Mutating a minibinder against AlkB

The starting design is a 65-residue, four-helix minibinder that sits across strands and loops of the alpha-ketoglutarate-dependent dioxygenase AlkB from Fluviicola sp. All structures and outcomes here are computed predictions, untested by experiment.

Target sequence: MLQFPNAQLYFQTDFLSREESNELYQYLIAAMPWENQQITLFGKTFPCPRLEAFFAADGLTYGYSGNRLTTNSFTPVLAALKKRVEEKAGTDFNAVLVNYYRDGNDSNGWHADNEKELGKNPIIASVSLGETRRFDLKHNSLDLKKQFYLSAGSLLIMAGETQHFWKHQLPKSKKVTTGRINLTFRKIK

Starting design: MDVYEKMEKVYDKHSNAVDKLQKEYGFDTGRSPEVMKEIAKEAVKEIKDDEEIREFFKELLKVLQ

The binder's third helix covers a hydrophobic patch formed by target Leu41, Phe42 and Phe46. The loop before that helix hydrogen-bonds to the target and forms a salt bridge with target Arg50, while the first helix reaches target Trp110 and Lys172. Each design is built on the best so far, called the reference, and compared with it.

The first design puts threonine in place of loop residue Gly26, which grazes target Ile39, and tyrosine in place of the binder's own Ile39, which rests on the hydrophobic patch from helix 3. When both are applied, contact with the target should weaken greatly. The model finds no reliable placement for the binder. Crowding is plausible, but neither mutation can be singled out.

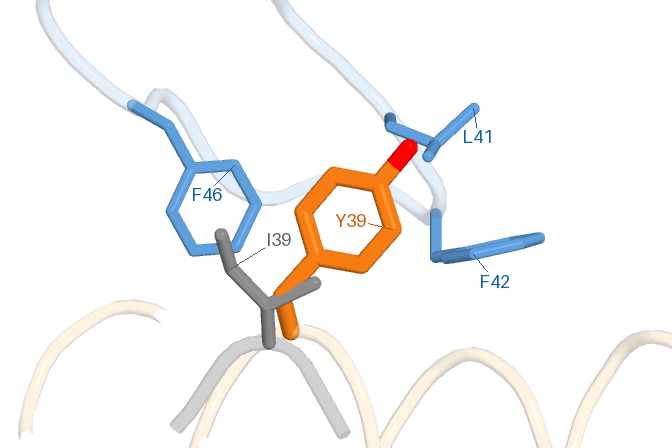
Tyrosine (orange) in place of binder Ile39 (gray), with target Leu41, Phe42 and Phe46 (blue). The close-ups each come from a single predicted structure, whose polar contacts are dashed; the text goes by what most predictions agree on, which may be fewer bonds.

Next comes tryptophan in place of Arg31, a loop residue hydrogen-bonded to the backbone of target Pro47. The predicted outcome is a complex about as stable as before, so the reference stays. Trp31 keeps that bond and lies against target Ile39, Leu41, Phe46 and Pro49. The contacts do not explain why the added packing brings no gain.

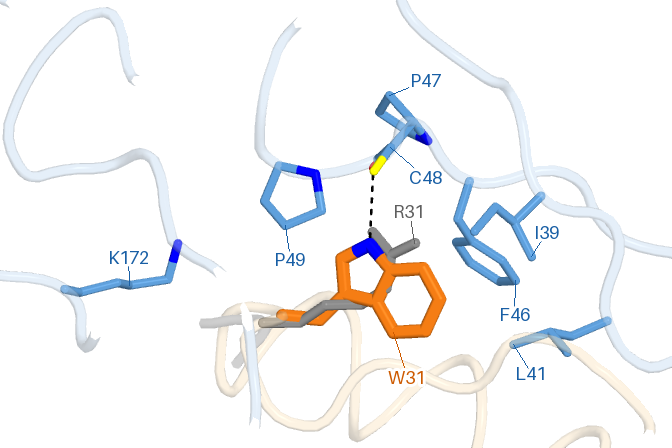
Tryptophan in place of Arg31, with target Ile39, Leu41, Phe46, Pro47 and Pro49.

Methionine goes in place of Glu38, which in helix 3 touches target Phe46 and forms a salt bridge with target Lys44. This leaves the binder's modelled hold far looser, with no dependable pose. Loss of the charge pair may contribute.

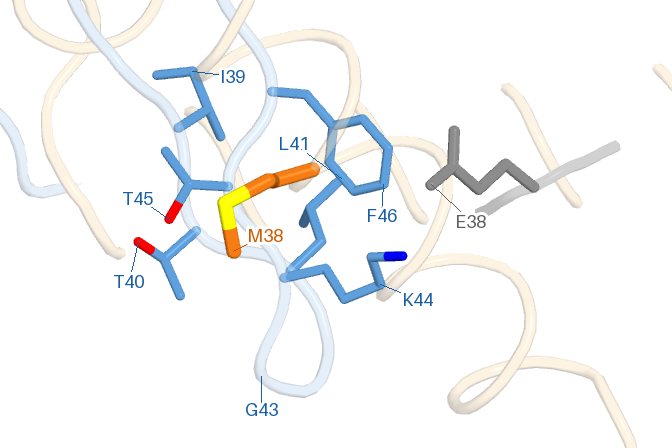
Methionine in place of Glu38, laid onto the earlier pose, with target Lys44 and Phe46.

Glutamate goes in place of Asp28, a loop residue that pairs with target Arg50 and hydrogen-bonds to the backbone of target Gly109. Where this mutation is made, predicted affinity climbs, and the design becomes the reference. Glu28 keeps the salt bridge and adds packing against target Pro49, although binder Tyr25 loses touch with target Leu41. The extra methylene probably supplies nonpolar contact without sacrificing the charge.

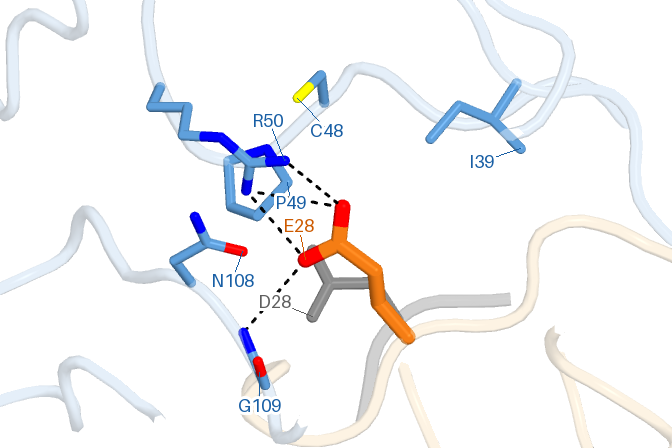
Glutamate in place of Asp28, with target Pro49, Arg50 and Gly109.

In helix 1, glutamate goes in place of Asp12, which forms salt bridges with target Lys138 and Lys145. With this mutation, the modelled association seems to deteriorate, and the reference stands. Glu12 pairs with the same lysines, so the contacts leave the decline unexplained.

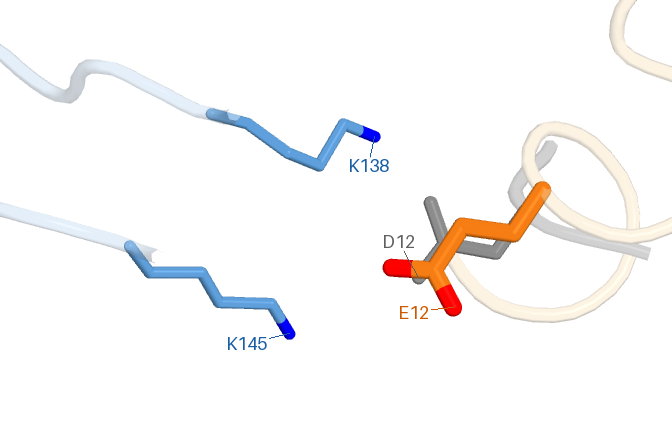
Glutamate in place of Asp12, with target Lys138 and Lys145.

One turn away, tyrosine goes in place of Glu8, which hydrogen-bonds to target Trp110. This variant's predicted binding falls far short of the reference, and its placement is uncertain. A bulky ring may be unable to reproduce the carboxylate's hydrogen bond in the space available.

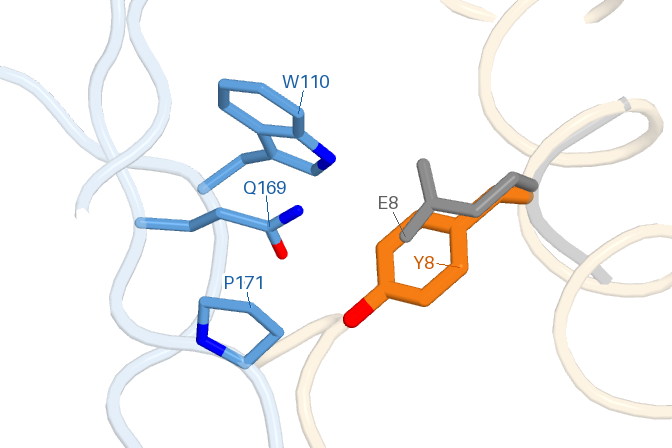
Tyrosine in place of Glu8, laid onto the earlier pose, with target Trp110, Gln169 and Pro171.

The next design combines glutamate in place of Asp12, the partner of target Lys138 and Lys145, with phenylalanine in place of Arg31, which bonds to the backbone of target Pro47. When both are applied, contact with the target should strengthen, and both are carried forward. Glu12 retains only the bridge to target Lys145, while Phe31 nestles against target Ile39, Leu41, Phe46 and Pro49. Binder Tyr4 and Gly30 gain contacts with target Lys174 and Lys172 respectively, and binder Glu38 stops packing against target Lys44.

Since Glu12 alone does worse on the same reference, Phe31 probably drives the gain, perhaps jointly with it. Its ring suits these nonpolar neighbours, but tryptophan reaches the same ones in the starting design without benefit, so ring size or the surrounding sequence may matter.

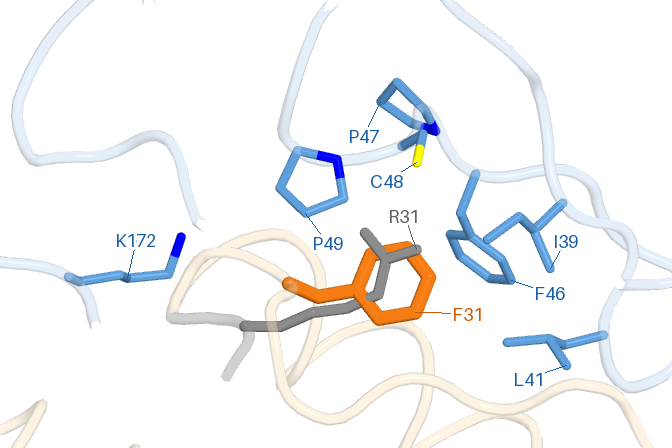
Phenylalanine in place of Arg31, with target Ile39, Leu41, Phe46 and Pro49.

Isoleucine goes in place of Val35, which leans on target Phe46 from helix 3. The computed outcome leaves the complex essentially unchanged, and valine stays. Ile35 meets the same ring, so its extra carbon apparently adds little.

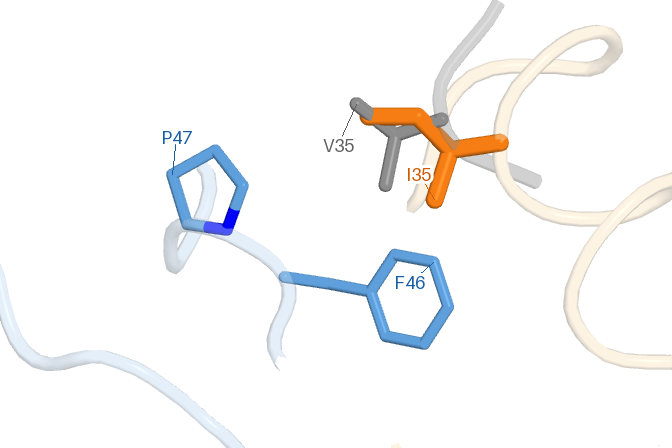
Isoleucine in place of Val35, with target Phe46 and Pro47.

Leucine goes in place of both Gly26, which brushes target Ile39, Leu41 and Ser65, and binder Ile39, on the hydrophobic patch. The pair leaves the predicted hold much looser than the reference's. Leu26 presses against target Ser65, and Leu39 keeps the isoleucine's partners. The loop may need glycine's flexibility, or the patch may prefer isoleucine's shape; this design cannot separate the two.

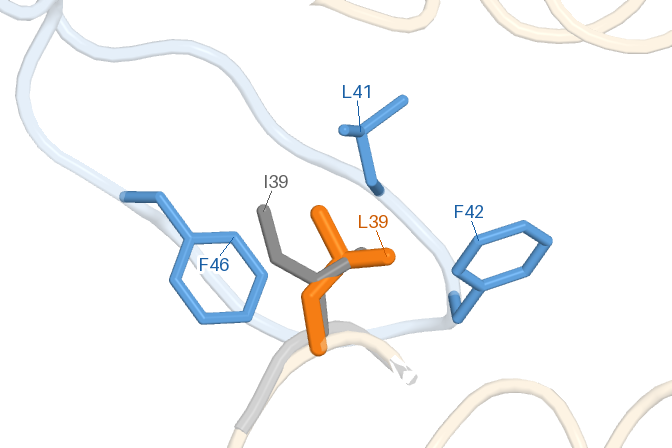
Leucine in place of binder Ile39, with target Leu41, Phe42 and Phe46.

At the start of helix 3, aspartate goes in place of Pro33, which rests against target Lys172. Here computed affinity climbs, making this the new reference. Asp33 forms a salt bridge with that lysine, the likely source of the gain. The lysine's backbone hydrogen-bond partner shifts from binder Gly30 to Phe31, and binder Val35 reaches target Pro47. Binder Asp19 loses its bridge to target Lys167, and Phe31 leaves target Pro49.

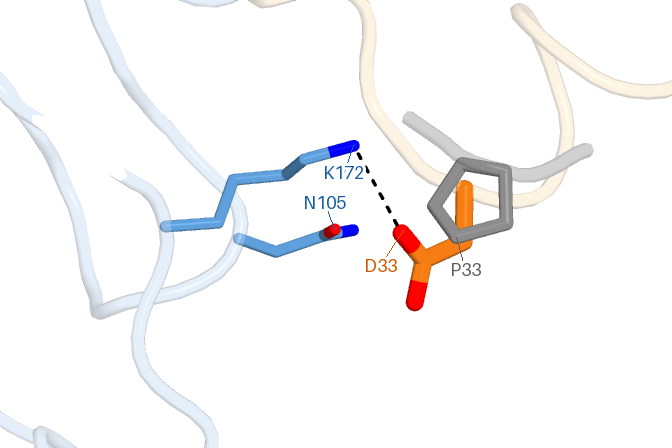
Aspartate in place of Pro33, with target Asn105 and Lys172.

At that helix's other end, asparagine goes in place of Glu46, which only skims target Phe42. With this mutation, the modelled association seems to hold, and the reference is kept. Asn46 is equally peripheral, which probably explains the indifference.

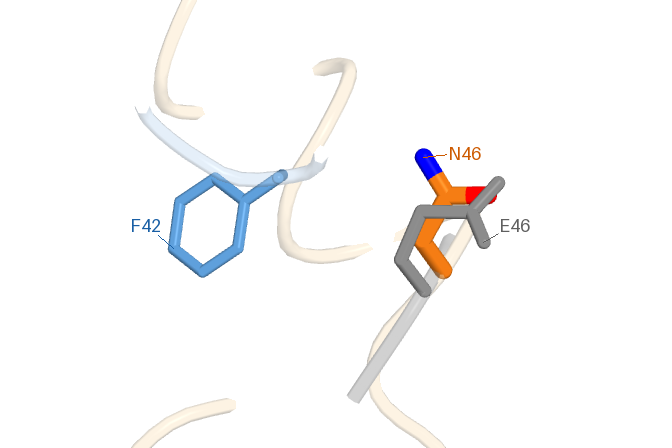
Asparagine in place of Glu46, with target Phe42.

In the loop, glutamate goes in place of Phe27, which lies against target Leu41. The variant is predicted to underperform the reference by a wide margin. Glu27 sits near target Glu115, binder Glu8 loses target Trp110, and binder Glu28 loses its bond to the backbone of target Gly109. Trading hydrophobic packing for charge repulsion probably unsettles the wider interface.

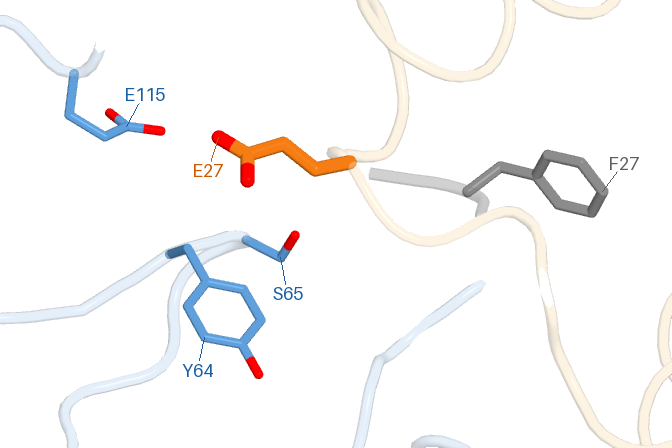
Glutamate in place of Phe27, with the old binder laid onto the new pose beside target Tyr64, Ser65 and Glu115.

Glutamine goes in place of loop residue Gly30, whose backbone hydrogen-bonds to target Ser107. When it is applied, contact with the target should weaken sharply. Gln30 lies along target Ser107, Asn108 and Gly109 and bonds to target Gln169, while binder Glu8 loses target Trp110 and Gln169. The new side chain seems to displace better contacts than it makes.

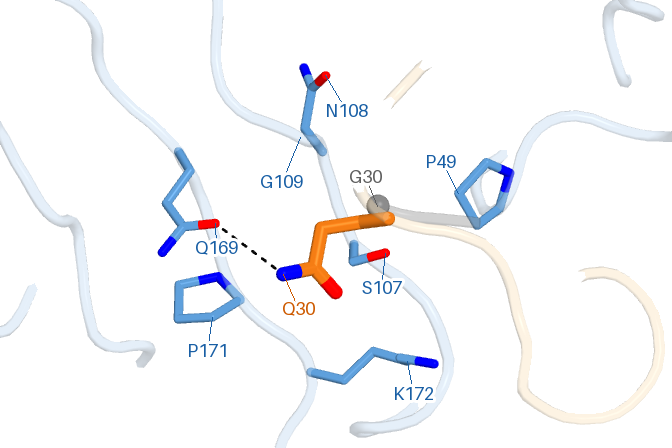
Glutamine in place of Gly30, with target Ser107, Asn108, Gly109 and Gln169.

Leucine goes in place of Ser32, a loop residue in faint contact with target Pro49, Asn105 and Lys172. The predicted outcome is a strongly destabilized complex. Leu32 meets target Asn105, binder Phe31 regains target Pro49, and binder Val35 loses target Pro47. Leucine may suit this polar spot poorly, or serine may be needed to cap the following helix.

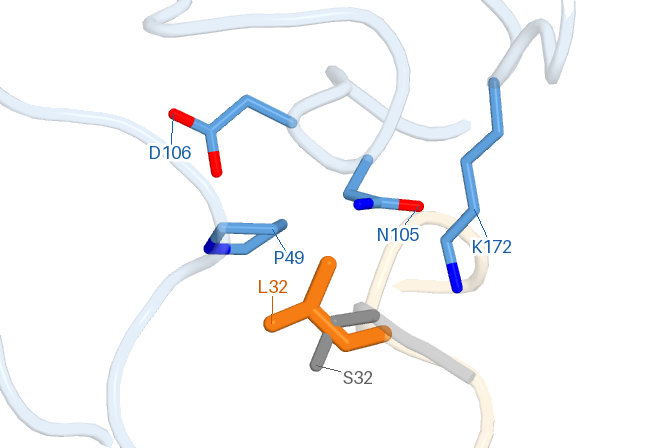
Leucine in place of Ser32, with target Pro49, Asn105 and Lys172.

In helix 4, glutamine goes in place of Phe57, which sits against target Phe42. This leaves the expected hold far looser. Gln57 makes no lasting contact with the target. Binder Phe31 and Glu42 pick up packing against target Pro49 and Phe42 respectively, apparently too little to replace the lost aromatic contact.

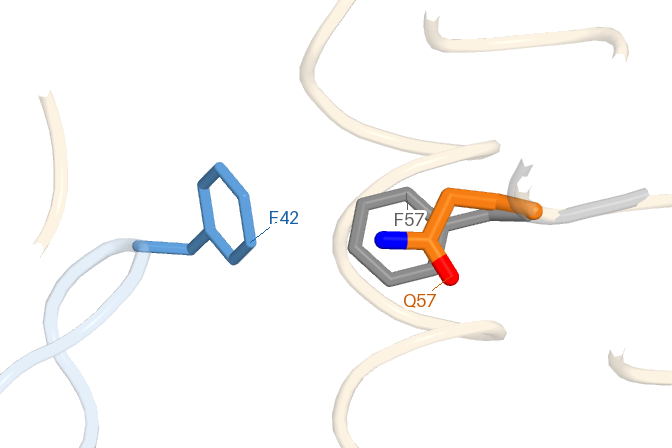
Glutamine in place of Phe57, with target Phe42.

The best design overall carries Glu12, Glu28, Phe31 and Asp33. It is predicted to bind far better than the starting design, and its interface is modelled with confidence.

Final design: MDVYEKMEKVYEKHSNAVDKLQKEYGFETGFSDEVMKEIAKEAVKEIKDDEEIREFFKELLKVLQ

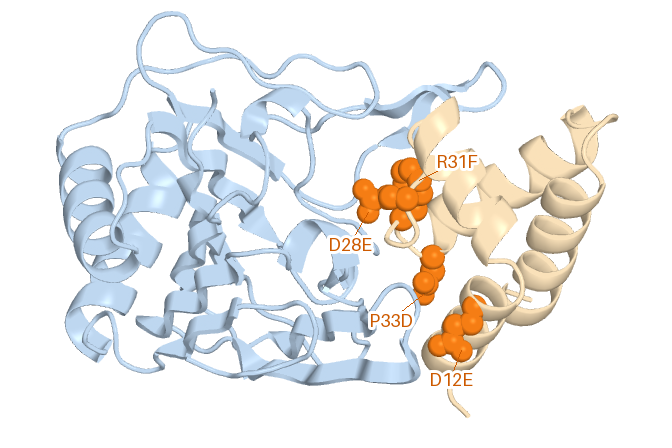
The final complex, with the target pale blue, the binder pale orange and the mutated side chains as orange spheres.

Against this target, the predictions favor hydrophobic cover for target Leu41, Phe42 and Phe46, supplied by aromatic rings at binder positions 25, 27, 31 and 57 and aliphatic side chains at 35, 39, 43 and 47. Around that patch they favor acids: binder Glu28 facing target Arg50, Asp33 facing target Lys172, and Glu8 bonded to target Trp110 and Gln169. Binder position 12 pairs with target Lys145, though glutamate there comes out ahead only alongside Phe31. Glutamate is also preferred to methionine at binder position 38, even though binder Glu42 holds the bridge to target Lys44 in the final design.

The predictions tolerate isoleucine at binder position 35 and asparagine at 46 without rewarding either. They disfavor polar replacements for binder Phe27 and Phe57, added bulk at Glu8, Gly30 or Ser32, and changing Gly26 and Ile39 together.